The starting design is a nanobody (VHH) modelled against a PRD domain-containing protein from Enterococcus.

Target sequence: MIEKKLDILKESNVITEETKQFVLSVSKYLMEKQVIDSEEHLDMFLTHLAMADARQKKNEPVAGMDEMILSQIQNDEKLDQSKELWKELSQYSSTEFSADERWFVYMHIINILNKEN

Starting nanobody: QVQLQESGGGLVQPGGSLRLSCAASGFTFSEYEMYWVRQAPEKGLEWVSTILYGGGFAYYKDSVKGRFTVSRDNAKNTLYLQMNSLKPEDAAQYYCAKAPGIDSPLRKGILGSLYRGQGTQVTVSS

Backbone model:
Amino acid sequence: MIEKKLDILKESNVITEETKQFVLSVSKYLMEKQVIDSEEHLDMFLTHLAMADARQKKNEPVAGMDEMILSQIQNDEKLDQSKELWKELSQYSSTEFSADERWFVYMHIINILNKEN
Amino acid sequence: QVQLQESGGGLVQPGGSLRLSCAASGFTFSEYEMYWVRQAPEKGLEWVSTILYGGGFAYYKDSVKGRFTVSRDNAKNTLYLQMNSLKPEDAAQYYCAKAPGIDSPLRKGILGSLYRGQGTQVTVSS
Repeated sequence: MIEKKLDILKESNVITEETKQFVLSVSKYLMEKQVIDSEEHLDMFLTHLAMADARQKKNEPVAGMDEMILSQIQNDEKLDQSKELWKELSQYSSTEFSADERWFVYMHIINILNKEN
Repeated sequence: QVQLQESGGGLVQPGGSLRLSCAASGFTFSEYEMYWVRQAPEKGLEWVSTILYGGGFAYYKDSVKGRFTVSRDNAKNTLYLQMNSLKPEDAAQYYCAKAPGIDSPLRKGILGSLYRGQGTQVTVSS
């Protein structure tokens, strides 16, 4: 499922092969660690990650997170856990994510850690 | 075609409760961040709440936090807003809204790019 979505994004010049391989490596890591128990949530997280990585490679900065939302993420009890997970995942990327992109990544990680199934 | 159909509005006394529903179709509902926004007469659009895919993260404007609860039922393609302890300042046309894509929807300026339904009216008066 995710590989097919990534191929569509690559065919549309939204992401590169390098970005596809980064996201597939993250997928394998998350499945091995059993961090996510919903394939749909995993696919959504990976899609967001692919688009963020592509923006880094194209030097296309994202508008920063809304201040009211950022303050709630900064106070989330799972923020430290999300930062630790990102530290592991970011090793698969050849680019460094900007601070603005990292806050969106933390938000998405918190979302998948707050299992509402 | 993307369709969002809000319901559940009405007249309620201060302190009362309403539950809004939004039936969604024309897109894969479970993949999108969903929004509640509102507009009072002669005012701009105001963000109320956001819920991310899967429902693991829900987010509220400070003035409604603790009183409003957003939820989603992905099996029924339905978004909900439970509104408790309603105040006169909550009176507005409430819109269900969808992010324009599946990327970062919680950025500055996002409200102008949301795909909205027709809305449902909430009136709070004694």

All structures and binding outcomes here are computed, and none is measured. Residues are numbered sequentially along each chain, not by an antibody scheme.

The nanobody sits on a largely helical surface. In CDR2, Leu52, Phe57 and Tyr59 cover a patch that includes the target's Ile69, Met107 and Asn111, while the binder's Tyr53 lies against target Met44 and His48 and hydrogen-bonds to His108. CDR3 stretches from target Met44 and Met51 to a loop, where binder Leu106 and Lys108 pair their backbones with target Asp66 and Gly64. CDR1 meets the target around Glu40, and framework Trp47 rests on target Met68. This design is the first incumbent, the best so far, on which each trial is built and against which it is judged.

The first trial changes tyrosine 53 to histidine and aspartate 103 to glycine, and comes out far behind in the prediction. Histidine offers a smaller ring to target Met44 and His48, and glycine removes the side chain that touches target Met51. The variant cannot be placed reliably, so its contacts are unknown, and neither change can be singled out.

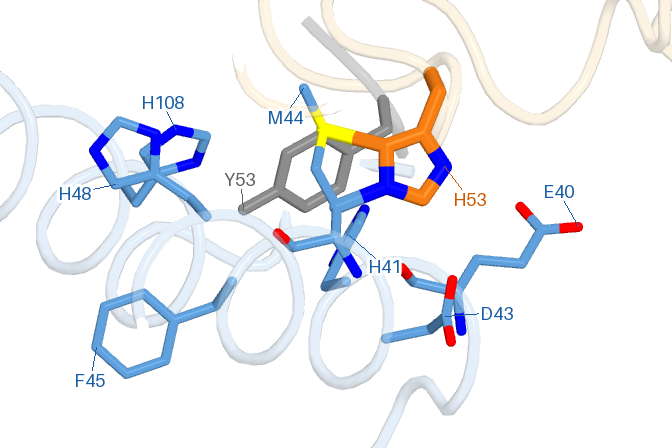
Tyrosine 53 to histidine near target Met44, His48 and His108, with the old side chain gray, the new one orange and target residues blue. Each close-up shows one of several predicted models, with close polar atoms joined by dashes; the text goes by what most predictions agree on, which may be fewer bonds.

Changing leucine 52 to isoleucine and tyrosine 59 to glutamine is expected to reduce affinity sharply. In the incumbent, Leu52 fits against target Met107 and Asn111, and Tyr59 against target Ile69 and Gln72. Altered branching or added polarity might spoil this packing, but there is no dependable pose to check.

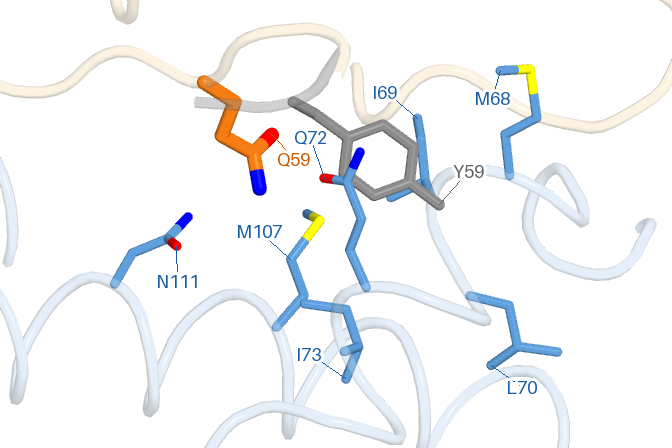
Tyrosine 59 to glutamine, with target Ile69, Gln72, Ile73 and Met107.

The next trial combines tyrosine 53 to leucine with tyrosine 59 to glutamine, and the prediction puts it far behind. CDR2 gives up aromatic rings that face target His48 and Ile69, along with the hydroxyl able to bond to target His108. No convincing placement emerges to show which loss matters.

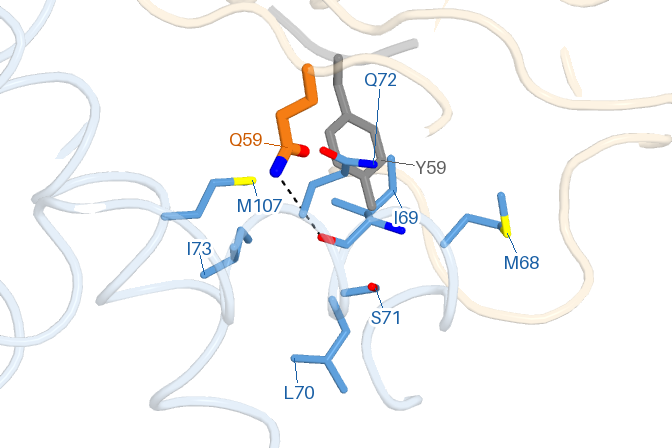
Tyrosine 59 to glutamine beside the target stretch from Met68 to Ile73.

Glutamate 33 to serine, together with arginine 107 to tryptophan, comes out behind in the prediction. Binder Glu33 only grazes target His48 and His108, and serine makes no lasting contact. The tryptophan keeps arginine's contact with target Ala63 and adds Val62 and Phe104. Meanwhile, binder Lys108 trades packing on target Met65 for a salt bridge to Glu67. These contacts do not explain the setback, a reminder that touching more of the target need not help.

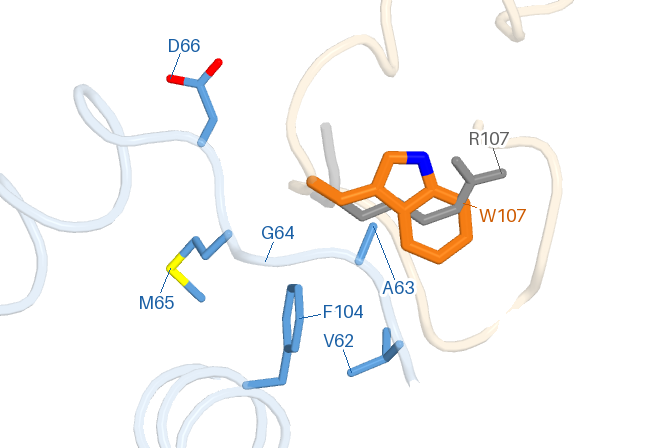
Arginine 107 to tryptophan, with target Val62, Ala63 and Phe104.

With glycine 56 to serine and tyrosine 59 to aspartate, expected affinity falls steeply. The incumbent's Gly56 makes backbone hydrogen bonds to target Asn111 and Asn114, perhaps in a conformation that serine adopts less easily. Aspartate would also bring a charge toward the target's nonpolar Ile69. Both explanations are conjecture, since the variant has no trustworthy pose.

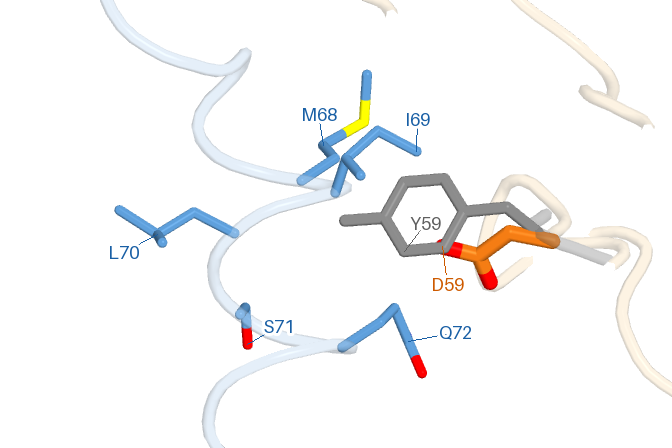
Tyrosine 59 to aspartate near target Met68, Ile69 and Gln72.

Changing phenylalanine 57 to leucine and proline 105 to phenylalanine brings the design out ahead in the prediction. Leu57 still touches target Ile110 and Asn111, though it covers less than the ring it replaces. Where Pro105 has no consistent partner, Phe105 reaches target Met107, and binder Tyr53 now packs against target His108 too. The added packing may account for the gain, but the credit belongs to the pair. Both changes are carried forward in the new incumbent.

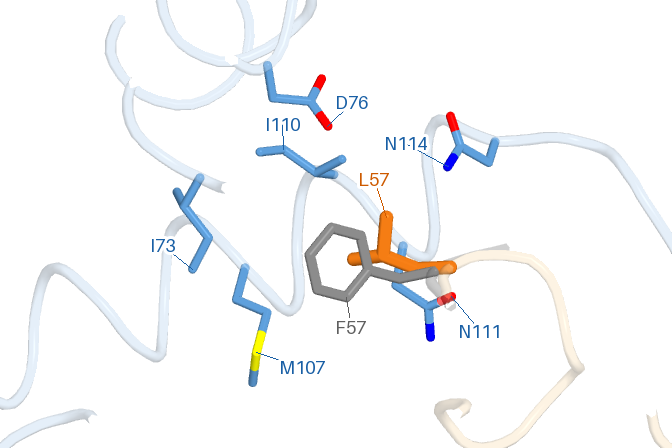
Phenylalanine 57 to leucine among target Ile73, Met107, Ile110 and Asn111.

Isoleucine 102 to phenylalanine, paired with lysine 108 to arginine, leaves predicted affinity about level. The new ring settles against target Met44, Thr47 and His48, which isoleucine only brushes in this incumbent. Arginine preserves the backbone bond to target Gly64 but loses contact with Met65. The effects may be small or may cancel, and neither change is kept.

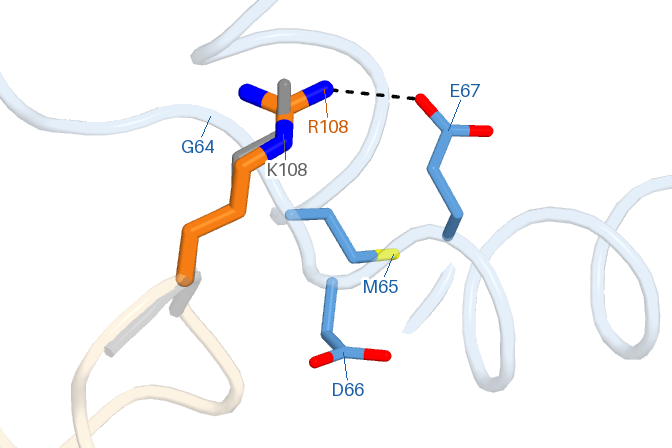
Lysine 108 to arginine alongside target Gly64, Met65, Asp66 and Glu67.

A trial of glutamate 31 to alanine and leucine 106 to arginine is expected to reduce affinity. Alanine scarcely reaches target Met44, on which the glutamate rests. Arg106 touches target Phe104 and Met107, but gives up leucine's packing on target Ile69 and its backbone bond to Asp66. The bond from binder Lys108 to target Gly64 goes as well. A loosened hold on the target loop is a plausible cause, although the alanine may contribute.

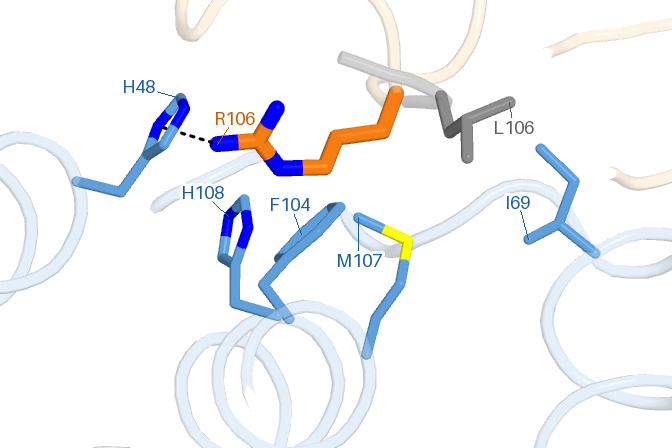
Leucine 106 to arginine, with target Ile69, Phe104 and Met107.

Leucine 52 to tryptophan with aspartate 103 to serine lands far behind in the prediction. Tryptophan may be too bulky for leucine's place against target Met107 and Asn111. Serine lacks the charge of Asp103, which in this incumbent forms a salt bridge with target Arg55, besides bonding to His48 and touching Met51. With the variant's placement uncertain, either could be responsible.

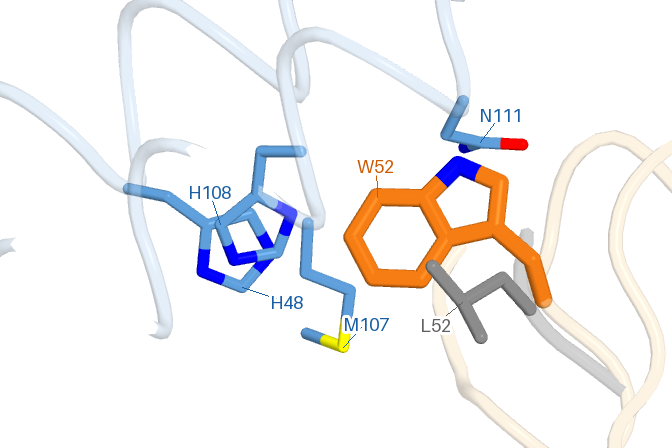
Leucine 52 to tryptophan, laid onto the incumbent's pose near target Met107, His108 and Asn111.

On its own, lysine 108 to arginine makes little difference to expected affinity. Packing shifts from target Met65 to Gly64, while the backbone hydrogen bond to Gly64 persists. A bond between main chains can survive a side-chain swap, which probably explains the tolerance. Lysine stays.

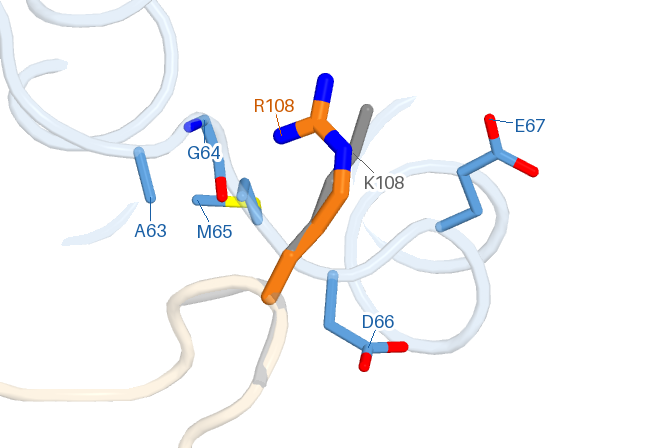
Lysine 108 to arginine beside the target stretch from Ala63 to Glu67.

Tyrosine 59 to glutamate is expected to reduce affinity greatly. The incumbent's ring lies against target Ile69, Gln72, Ile73 and Met107, a mostly nonpolar patch. The variant yields no reliable pose, but a carboxylate here would probably shed water without finding a compensating charge. This single change also makes the earlier glutamate-like aspartate and polar glutamine more suspect.

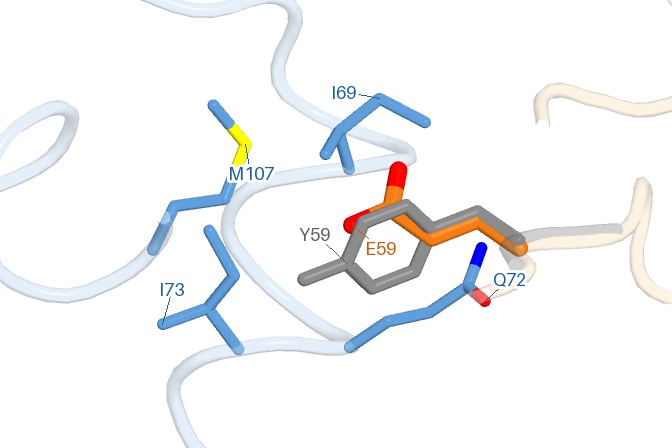
Tyrosine 59 to glutamate, overlaid on the incumbent's pose with target Ile69, Gln72, Ile73 and Met107.

Tyrosine 59 to valine comes out ahead in the prediction. Valine keeps the contacts with target Ile69 and Gln72 and lets go of Ile73 and Met107. Nearby, binder Gly56 gains a backbone bond to target Asn111, while binder Leu57 leaves target Ile110. The position seems to need nonpolar packing more than a ring, and a compact side chain may let CDR2 settle more comfortably. Val59 joins Leu57 and Phe105 in the incumbent.

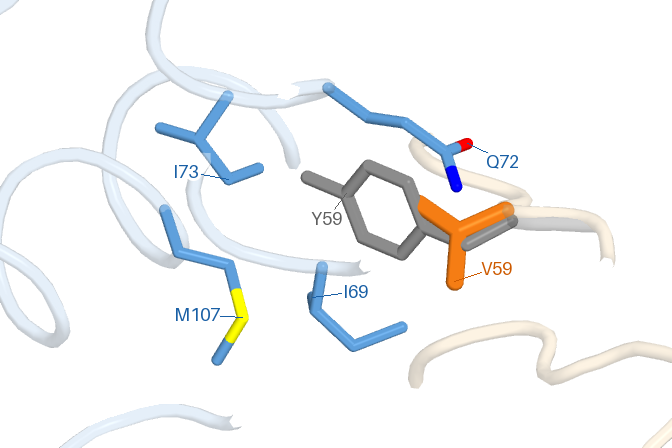
Tyrosine 59 to valine, with target Ile69, Gln72, Ile73 and Met107.

Changing tyrosine 53 to isoleucine and leucine 57 to phenylalanine produces a large drop in predicted affinity. Phe57 adds contacts with target Ile73 and Ile110, but Ile53, while still touching target Met44, loses His48 and His108. In CDR3, the backbone bonds from Ile102 to target His48 and from Leu106 to target Asp66 also disappear. Losing the histidine contacts looks costly, though this trial cannot separate the changes.

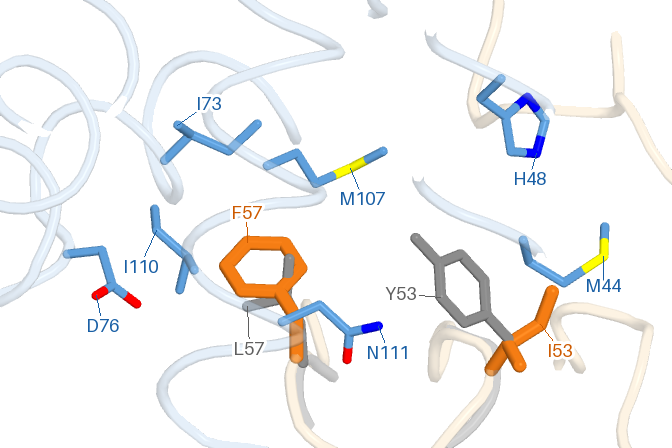
Tyrosine 53 to isoleucine and leucine 57 to phenylalanine, with target Met44, His48, Ile73, Ile110 and Asn111.

Phenylalanine 105 to leucine roughly ties with the incumbent in the prediction. Leucine retains the ring's contacts with target His48, Met107 and His108 and adds Phe104, while binder Ile102 picks up target Met51. An aromatic side chain appears unnecessary here, but the extra contacts bring no clear benefit, so Phe105 remains.

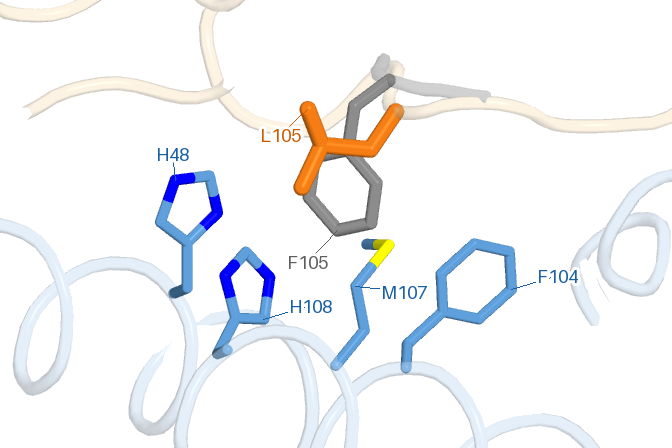
Phenylalanine 105 to leucine among target His48, Phe104, Met107 and His108.

Together, aspartate 103 to glutamine and leucine 106 to isoleucine fall behind in the prediction. Glutamine lies against target Thr47 and Met51, without aspartate's hydrogen bond to His48 or salt bridge to Arg55. Isoleucine holds on to target Ile69 but loses Met107 and the backbone bond to Asp66. Binder Tyr53 and Ile102 also lose interactions with target His48. Removing the charge, branching closer to the backbone, or both may unsettle CDR3.

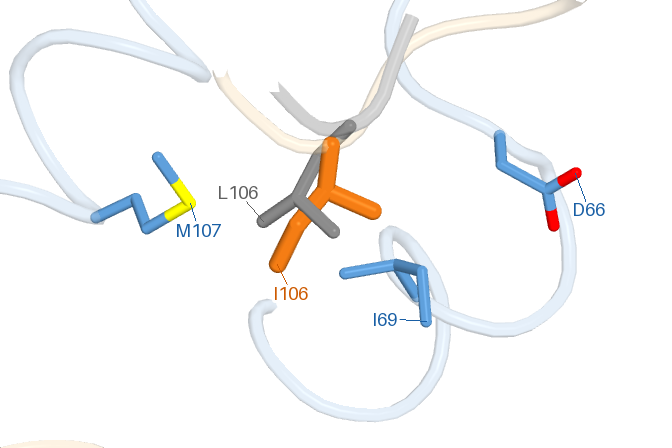
Leucine 106 to isoleucine near target Asp66, Ile69 and Met107.

Tried alone, tyrosine 53 to leucine is expected to reduce affinity severely. Leucine maintains the contact with target Met44 and the backbone bond to Asn111, but the packing on target His48 and His108 and the hydrogen bond to His108 vanish. Binder Ile102 again loses its backbone bond to target His48. This trial isolates the position, and suggests that tyrosine's long, hydroxyl-tipped ring supplies something that hydrophobicity alone does not.

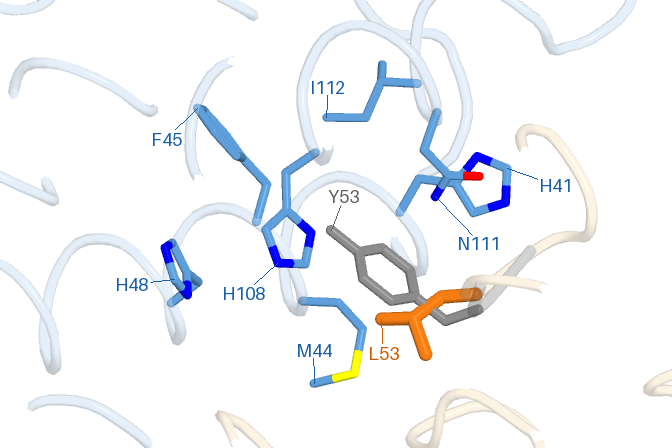
Tyrosine 53 to leucine, with target Met44, His48, His108 and Asn111.

Serine 30 to histidine leaves the prediction essentially unchanged. A hydrogen bond to target Glu40 gives way to packing against the same residue, so that bond appears to be replaceable. The incumbent keeps its serine.

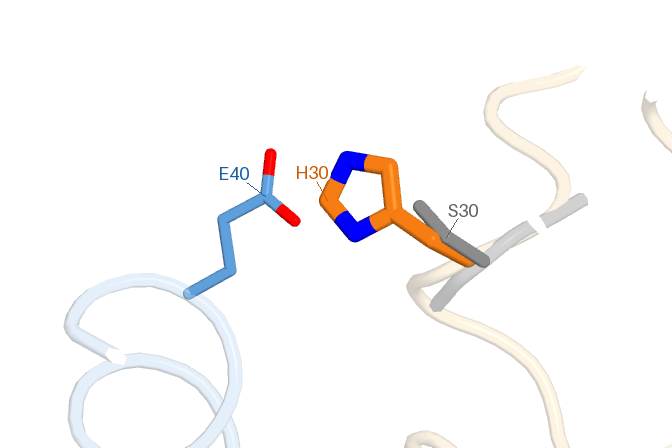
Serine 30 to histidine beside target Glu40.

With phenylalanine 105 to glutamate, expected affinity stays about the same. The ring's packing on target His48, Met107 and His108 is replaced by a hydrogen bond to His108. That polar partner may explain why a carboxylate is tolerated here and not at binder position 59. The change is not adopted.

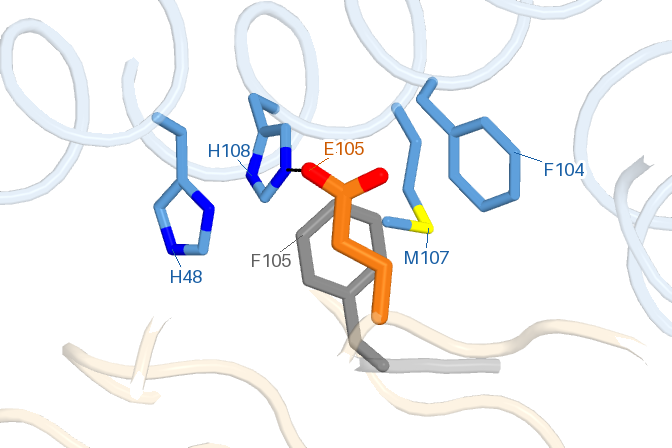
Phenylalanine 105 to glutamate, with target His48, Phe104, Met107 and His108.

The best design overall carries phenylalanine 57 to leucine, tyrosine 59 to valine and proline 105 to phenylalanine. It comes out far ahead of the start in the prediction, with moderate confidence in its modelled interface.

Final nanobody: QVQLQESGGGLVQPGGSLRLSCAASGFTFSEYEMYWVRQAPEKGLEWVSTILYGGGLAVYKDSVKGRFTVSRDNAKNTLYLQMNSLKPEDAAQYYCAKAPGIDSFLRKGILGSLYRGQGTQVTVSS

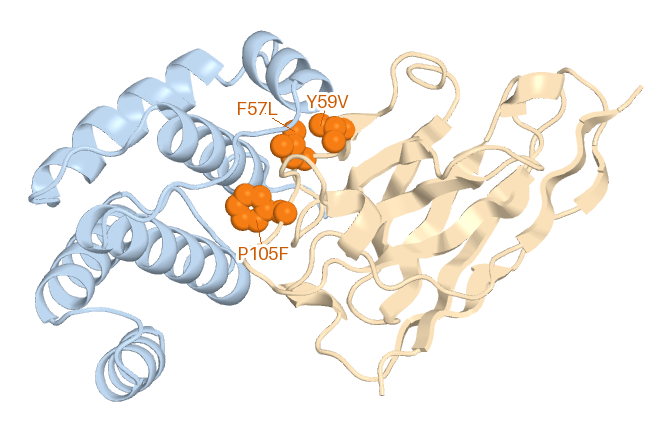
The whole final complex, with the target pale blue, the binder pale orange and the side chains that differ from the start as orange spheres.

Against this target, the predictions favor a binder that engages His48, Met107, His108 and Asn111 on the helices while pairing its backbone with the loop at Gly64 and Asp66. The clearest preferences lie in CDR2. Position 53 calls for tyrosine, which spans the target's histidines: every variant with histidine, leucine or isoleucine there falls far behind, although only leucine is tested alone. Position 59 does best with compact, nonpolar valine against target Ile69 and Gln72. Glutamate should be avoided there, and probably aspartate and glutamine too.

Other preferences rest on paired changes and are less certain. They support keeping the binder's Leu52 against target Met107, its Gly56 beside target Asn111, its acidic Asp103 near target His48 and Arg55, and its Leu106 between target Ile69 and Met107. Binder Leu57 and Phe105 are favored as a pair, yet position 105 accepts leucine or glutamate about equally well, just as position 30 accepts histidine and position 108 arginine. Adding bulk simply to touch more surface brings no dependable predicted gain, and changes that disturb the network around target His48 or the backbone pairing with the target loop are best avoided.